# A nanobody against a RelE/ParE family toxin

The starting design is a 122-residue nanobody that lies against a helical face of its target, a type II toxin-antitoxin system RelE/ParE family toxin from Nitrobacteraceae.

Target sequence: MQLRYSRYVRSDLDTIWDTIAPHGVFTADAWLDKIEARFAQLLQFPYSAPIHSEIAANARALVVERWLVIYSVTSDSVDIIRVVDGARDLSRLDLPTD

Starting nanobody: QVQLQESGGGLVQPGGSLTLSCAASGYTSNTNLMGWFRQAPGKENEGVAAIIIDDGYTTYADSVKGRFTISRDNAKDTVYLRMNSLKPEDTAIYYCASHIVSVRSGSASKYWGQGTQVTVSS

The two are predicted to dock like this:
Amino acid sequence: MQLRYSRYVRSDLDTIWDTIAPHGVFTADAWLDKIEARFAQLLQFPYSAPIHSEIAANARALVVERWLVIYSVTSDSVDIIRVVDGARDLSRLDLPTD
Amino acid sequence: QVQLQESGGGLVQPGGSLTLSCAASGYTSNTNLMGWFRQAPGKENEGVAAIIIDDGYTTYADSVKGRFTISRDNAKDTVYLRMNSLKPEDTAIYYCASHIVSVRSGSASKYWGQGTQVTVSS
Repeated sequence: MQLRYSRYVRSDLDTIWDTIAPHGVFTADAWLDKIEARFAQLLQFPYSAPIHSEIAANARALVVERWLVIYSVTSDSVDIIRVVDGARDLSRLDLPTD
Repeated sequence: QVQLQESGGGLVQPGGSLTLSCAASGYTSNTNLMGWFRQAPGKENEGVAAIIIDDGYTTYADSVKGRFTISRDNAKDTVYLRMNSLKPEDTAIYYCASHIVSVRSGSASKYWGQGTQVTVSS
């Protein structure tokens, strides 16, 4: 099982860091570390989070405190699609087409 | 760069208990998560339990919840799987795994131990 990232994920993590960093750089880094550890959790338990077909077909969403890890599972990969604030209007979220 | 050594497997009767250990060595400071997989004869590899090394958050397969407990030592380089109420269907080779994931550095690595046999039979 491989871990793959959409083209949005690096920018999503940068946005999260930028949102938190005014409150403390170590706190911002710790949150990114926590999110990345949850990616490792999904590699071991790919189907552990519920399906959210309202976001996209075959999409799943893992709640990490205030953040939402949107991902999908193929036969050989966990594809991280987006990492966003859980309060965000998900109907307006840009998603990769390929 | 990470080496994993399992121990504690063996033969046990149904309803019995075993504790597996996995000692990690080498460059372990970037490890996000350690966990246990198992493979029974003719079956695919199955995730059993995992622990996030920094904060101790645990995850279990549904088939083992309430019976198995994963934990780590104070030095965070050894994880344990305490297996209670063992059933014949728990018979498998149990593998320790270590995961290093960083999107920021572009790294993703997985390390495996050699495996330890657990046999549950009367």

Every structure and outcome here is computed, with the effect of each sequence change deduced from how a predicted interface rates, not from measurement. Numbering runs sequentially along each chain and follows no antibody scheme.

The nanobody's CDR1 and CDR2 loops cover the target's Ala37, Arg38, Ala40, Gln41 and Phe45. Three framework residues, Trp36, Phe37 and Ala49, meet the target's Gln44, while CDR3 reaches across to target residues including Tyr5, Leu13, Leu32 and Phe39. Each mutant is built on the running best and compared with it.

## The loops along the target helix

What happens with A50V, I52R, D55N and R104P together? The binder's Ile52 rests on target Ala37, and its Arg104 lies against Leu32 and forms salt bridges with Asp33 and Glu36. Ala50 only grazes target Gln44 and Phe45, as Asp55 does Lys34. The combination is computed to be strongly unfavorable, and no reliable pose emerges. Proline cannot make those salt bridges and arginine may crowd Ala37, but neither can be blamed alone.

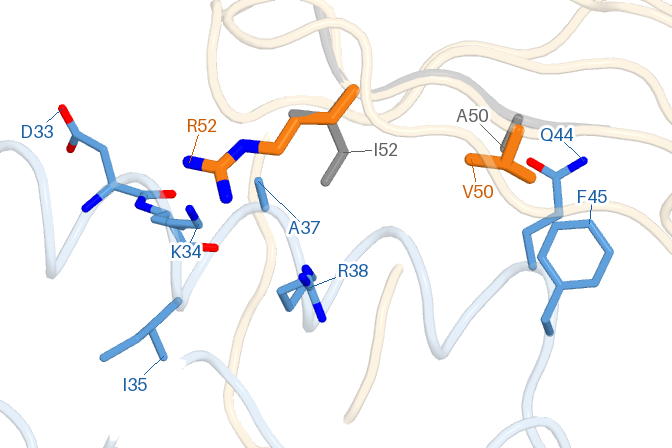
I52R and A50V near target Ala37, Arg38, Gln44 and Phe45, with the mutant overlaid on the earlier pose, old side chains gray, new ones orange and target residues blue. Each close-up shows one of several predicted models, with close polar atoms joined by dashes; the discussion ignores those that don't recur across predictions.

How do G35S, Y57F, S102Y and R104N fare? Besides Arg104 with its salt bridges, these replace Tyr57, which leans on target Arg38, and Gly35 and Ser102, which skim target Gln44 and Glu36 respectively. The computed effect is very unfavorable, leaving the nanobody's placement uncertain. Losing a positive charge beside two acidic residues is one possible cause.

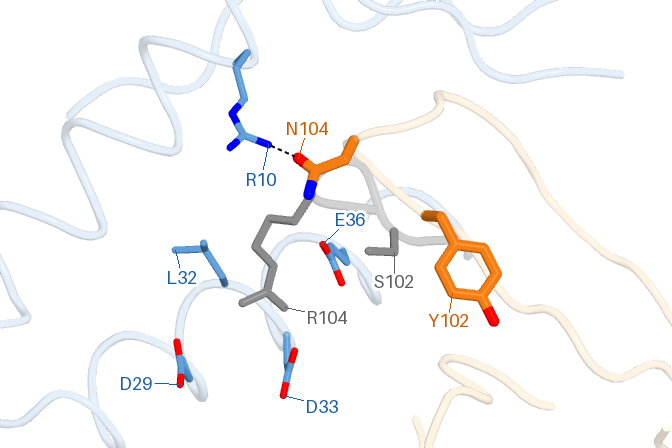
R104N and S102Y with target Arg10, Leu32, Asp33 and Glu36.

What about I52F and H99L? The binder's Ile52 and His99 each cover a target alanine, Ala37 and Ala40 respectively. This pair is computed to be highly unfavorable, with no dependable binding mode. Both new residues are hydrophobic, so shape or the loss of histidine's polar ring may be the problem.

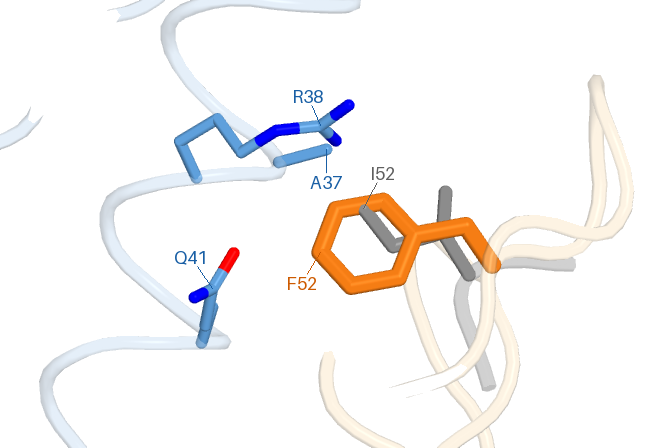
I52F beside target Ala37, Arg38 and Gln41.

Does the interface accept L33N, A50Q, I52Q and T59W? The binder's Leu33 contacts target Ala40 and Gln41, Thr59 contacts Phase45's neighborhood at Phe45 itself, Ile52 covers Ala37, and Ala50 lies at the edge of Gln44 and Phe45. The mutant is computed to be unfavorable by a wide margin and cannot be placed with confidence. Polar amides probably cover the target's alanines poorly, though the bulky tryptophan could also interfere.

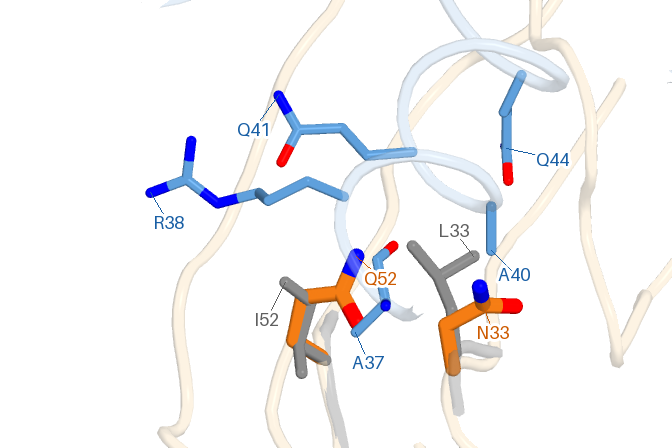
I52Q and L33N overlaid on the earlier pose, with target Ala37, Ala40, Gln41 and Gln44.

What if only CDR1 changes, through N32T and L33Y? Asn32 sits against target Ala37, and Leu33 against Ala40 and Gln41. Again the computed result is strongly unfavorable, without a trustworthy pose. A rigid tyrosine ring may not fit where leucine does, although threonine's contribution cannot be separated out.

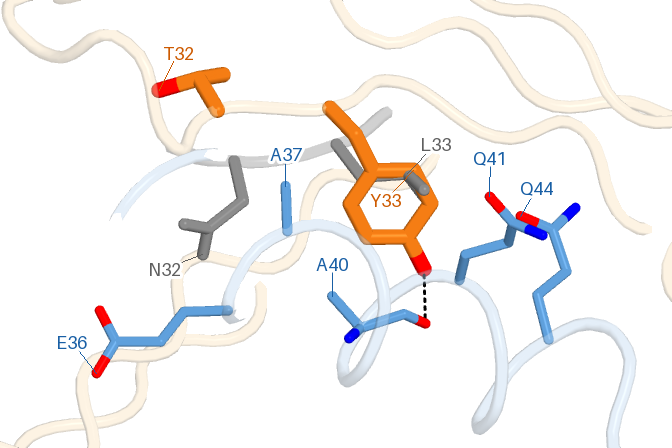
L33Y and N32T among target Glu36, Ala37, Ala40, Gln41 and Gln44.

## CDR3 and the surface around Ala40

What does S102K do by itself? The binder's Ser102 makes only glancing contact with target Glu36. The replacement is computed to be favorable, and Lys102 enters the running best. The lysine merely brushes Tyr5 and Glu36, but its neighbors adjust. Val103 gains a backbone hydrogen bond to target Tyr5, Arg104 gains a salt bridge with Asp14, and Val101 loses Leu3. The benefit may come from this resettling of the loop, or from added positive charge near an acidic patch.

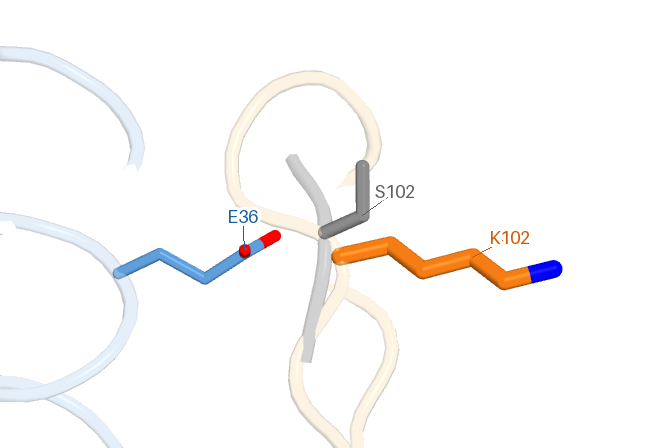
S102K next to target Glu36.

How do H99Y and K110R compare with that design? Here the binder's His99 hydrogen-bonds to target Gln44, while Lys110 has no lasting contact. The pair is computed to be favorable, and both replacements carry forward. Tyr99 keeps the hydrogen bond and also lies against Ala40, Leu43 and Gln44, while Arg110 lightly touches Met1 and Leu43. Val103 and Arg104 trade their newly gained polar contacts for packing against Tyr5 and Leu32. Tyrosine's combination of a broad ring and a polar tip is a plausible explanation, though it is not tested alone.

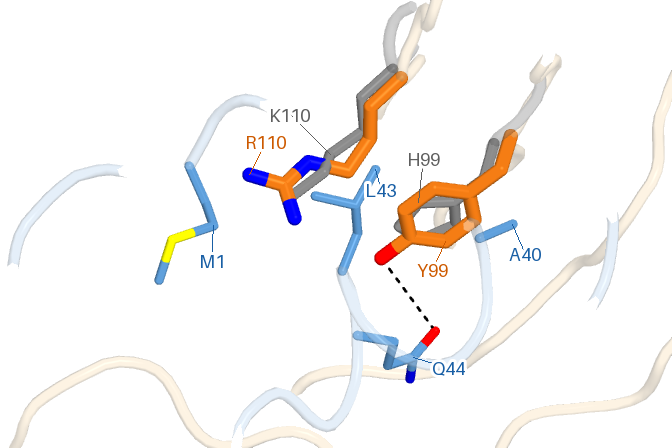
H99Y and K110R with target Met1, Ala40, Leu43 and Gln44.

What comes of I52Q with V101K? The binder's Ile52 still covers target Ala37, and Val101 nestles against Glu36 and Ala40. This mutant is computed to be very unfavorable, and its position on the target is unresolved. Despite the nearby glutamate, a long charged lysine may suit this close contact poorly, and glutamine takes away a second hydrophobic side chain.

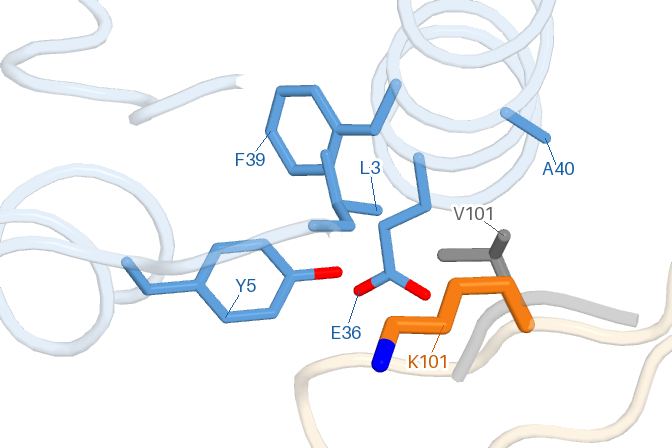
V101K surrounded by target Leu3, Tyr5, Glu36, Phe39 and Ala40.

Is there room for L33M and I52Y? The binder's Leu33 meets target Ala40 and Gln41, one helical turn from where Ile52 meets Ala37. The computed outcome is heavily unfavorable, with no convincing pose. An aromatic ring at position 52 may be too large, as it may have been in I52F, but both mutants carry a second replacement.

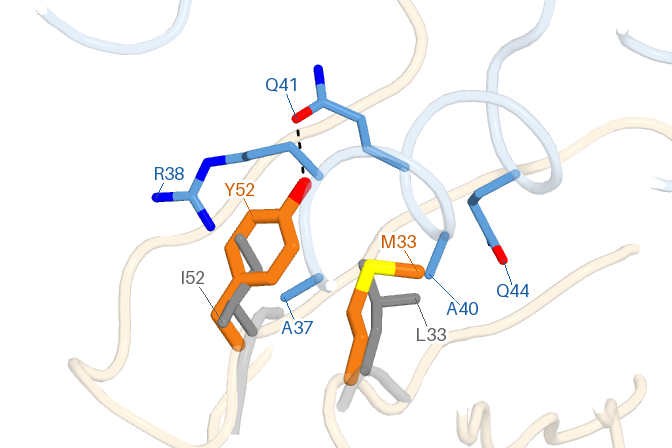
L33M and I52Y along target Ala37, Arg38, Ala40, Gln41 and Gln44.

What follows from A50S, I52V, V103I and G106I? The binder's Ala50 now contacts target Gln44, Ile52 contacts Ala37, and Gly106 skims Tyr5. Val103 is tucked among Tyr5, Leu13, Leu32, Glu36 and Phe39, with a backbone hydrogen bond to Glu36. The set is computed to be strongly unfavorable, although a pose survives. Val52 still covers Ala37, Ile103 trades Tyr5 for Ile35, and Ile106 settles against Tyr5. However, Ser50 only grazes Gln44, and Tyr99 loses its hydrogen bond to that residue. A looser hold on Gln44 may outweigh the added hydrophobic contact.

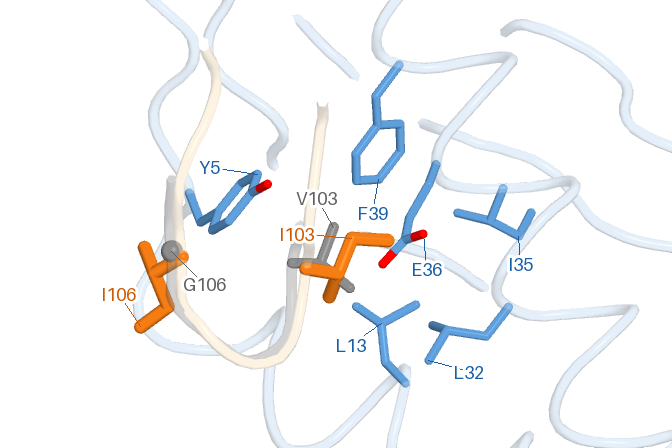
V103I and G106I with target Tyr5, Leu13, Leu32, Ile35 and Phe39.

## Gln44 and the neighboring loops

What happens when G35Y is paired with Y99H? The binder's Gly35 is hardly in contact with target Gln44, whereas Tyr99 hydrogen-bonds to it and spreads over Ala40 and Leu43. The exchange is computed to be highly unfavorable. Tyr35 makes its own hydrogen bond to Gln44, His99 keeps only Ala40, and new contacts appear with target Asp33, Arg38 and Gln41. Yet the framework's Trp36, Phe37 and Ala49 all lose Gln44, including two backbone hydrogen bonds. The new ring probably displaces Gln44 from the framework, since His99 coexists with those contacts in the starting design.

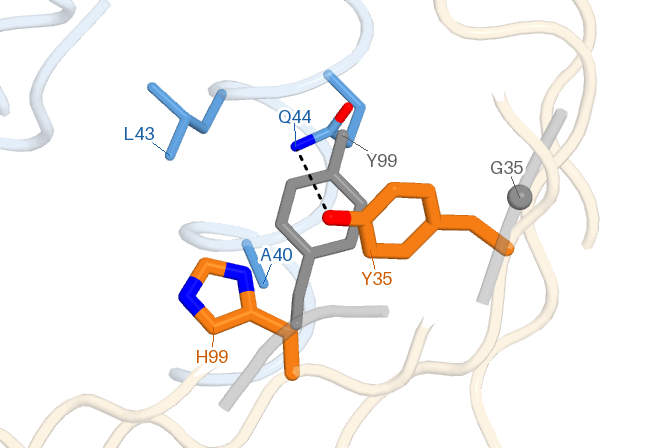
Y99H and G35Y beside target Ala40, Leu43 and Gln44.

How does the design respond to N30R, T31I, L33M and K102L? The binder's Asn30 and Thr31 have no persistent target contacts, Leu33 rests on Ala40 and Gln41, and Lys102 by now forms a salt bridge with Glu36. These four are computed to be favorable together, and all join the running best. Met33 keeps leucine's contacts and extends to Gln44, Arg30 and Leu102 brush Glu36, and Ile31 stays clear. Elsewhere Val101 gains target Phe39 and Arg104 gains a backbone hydrogen bond to Arg10, while Tyr57 loosens from Arg38 and Val103 from Tyr5.

Methionine's flexible reach may help, though no replacement is isolated. The lysine's salt bridge is evidently dispensable here, and suspicion for the earlier L33M and I52Y result shifts toward the tyrosine.

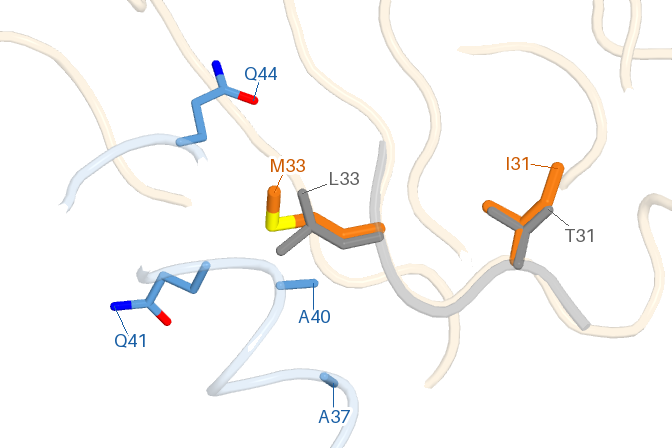
L33M and T31I with target Ala37, Ala40, Gln41 and Gln44.

What is the effect of G35L, I52R, G106V and R110S? The binder's Ile52 covers target Ala37. The others make light contacts: Gly35 with Gln44, Gly106 with Tyr5, and Arg110 with Met1 and Leu43. The computed effect is very unfavorable, and no reliable pose remains. Crowding at Gln44 or a charge over Ala37 could each account for it.

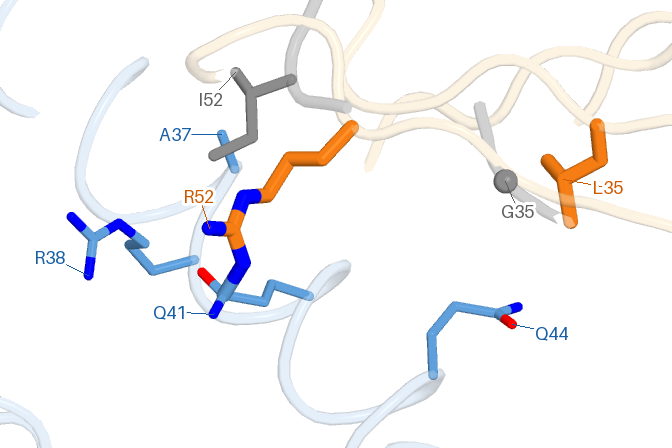
I52R and G35L near target Ala37, Arg38, Gln41 and Gln44.

## The Val103 pocket and the interface rim

Where do N32L, Y57N, T59M and V103I lead? The binder's Asn32 contacts target Glu36 and Ala37, Tyr57 skims Gln41, and Thr59 meets Phe45. Val103 sits in the pocket of Leu13, Leu32, Glu36 and Phe39. This mutant is computed to be strongly unfavorable. Leu32 of the binder keeps asparagine's contacts, Asn57 grazes Arg38, Met59 adds Gln41, and salt bridges form with target Asp33 and Arg38. But Ile103 leaves the pocket and only brushes Glu36, Val101 loses Phe39 and Ala40, and Tyr99 no longer lies against Gln44. Gains at the rim apparently cannot repay the loss of CDR3's seating. Isoleucine does occupy the pocket in an earlier mutant, so its size alone is no explanation.

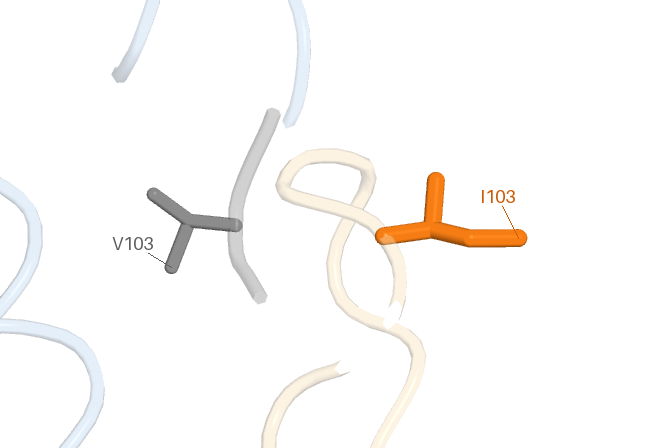
V103I, with the old binder overlaid on the new pose and no target residue near enough to be drawn.

What about N32H, A50I, T59N and R110I? The binder's Asn32 lies against target Glu36 and Ala37, and Thr59 against Phe45. Ala50 just reaches Gln44 and Phe45, and Arg110 just reaches Met1 and Leu43. The result is computed to be unfavorable to a large degree, with the binding mode left uncertain. Isoleucine may crowd Gln44, but the contacts do not identify a cause.

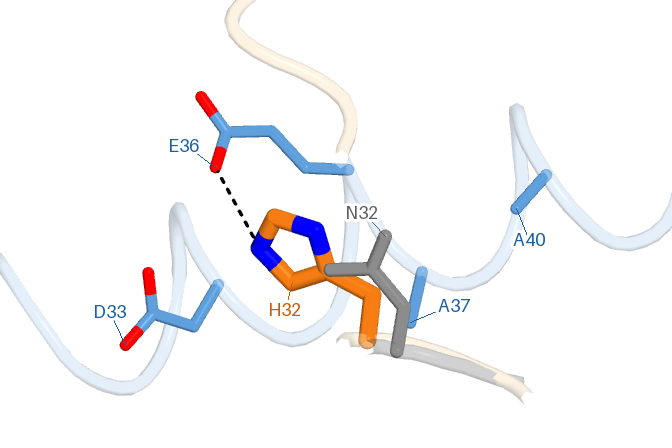
N32H with target Asp33, Glu36, Ala37 and Ala40.

How do Y57R, L102F, V103A and R104P play out? The binder's Tyr57 and Leu102 lightly touch target Gln41 and Glu36 respectively. Val103 fills its pocket, and Arg104 contacts Leu32 and makes a backbone hydrogen bond to Arg10. The combination is computed to be highly unfavorable and yields no credible pose. Alanine would leave the pocket underfilled and proline would constrain the loop's backbone, so either could unseat CDR3.

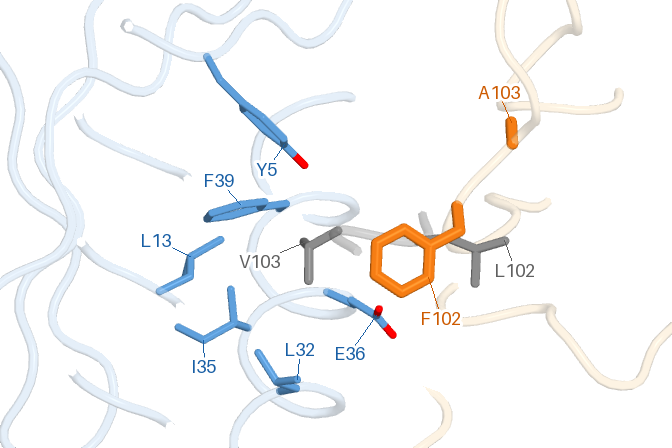
V103A and L102F overlaid on the earlier pose, with target Tyr5, Leu13, Leu32, Glu36 and Phe39.

## What this target wants

The best design overall carries N30R, T31I, L33M, H99Y, S102L and K110R relative to the start. It is computed to be far more favorable than the starting nanobody, and its interface is predicted with confidence.

Best design: QVQLQESGGGLVQPGGSLTLSCAASGYTSRINMMGWFRQAPGKENEGVAAIIIDDGYTTYADSVKGRFTISRDNAKDTVYLRMNSLKPEDTAIYYCASYIVLVRSGSASRYWGQGTQVTVSS

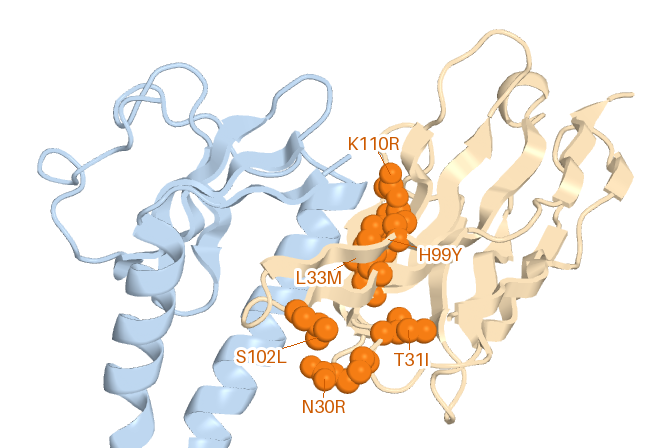
The final complex, with the target pale blue, the binder pale orange and side chains that differ from the start as orange spheres.

The predictions favor a binder that surrounds the target's Gln44. The binder's Trp36 and Ala49 supply backbone hydrogen bonds, Phe37 and a flexible Met33 lie against it, and Tyr99 adds both a hydrogen bond and a ring that covers Ala40 and Leu43. Keeping binder positions 35 and 50 small appears to leave room for this arrangement.

They also favor compact hydrophobic side chains along the helix: Ile52 over target Ala37, Val101 against Ala40 and Phe39, and Val103 in the pocket of Leu13, Leu32 and Phe39, with its backbone bonded to Glu36. The binder's Asn32, Thr59 and Arg104 are worth keeping, while position 102 accepts side chains as different as lysine and leucine.

The predictions argue against aromatic or polar residues at binder position 52, a charge at 101, proline at 104, and extra rim contacts that come at the cost of Gln44 or the CDR3 pocket. Because these warnings all come from mutants with several replacements, they are patterns in the predictions and do not establish the effect of any single residue.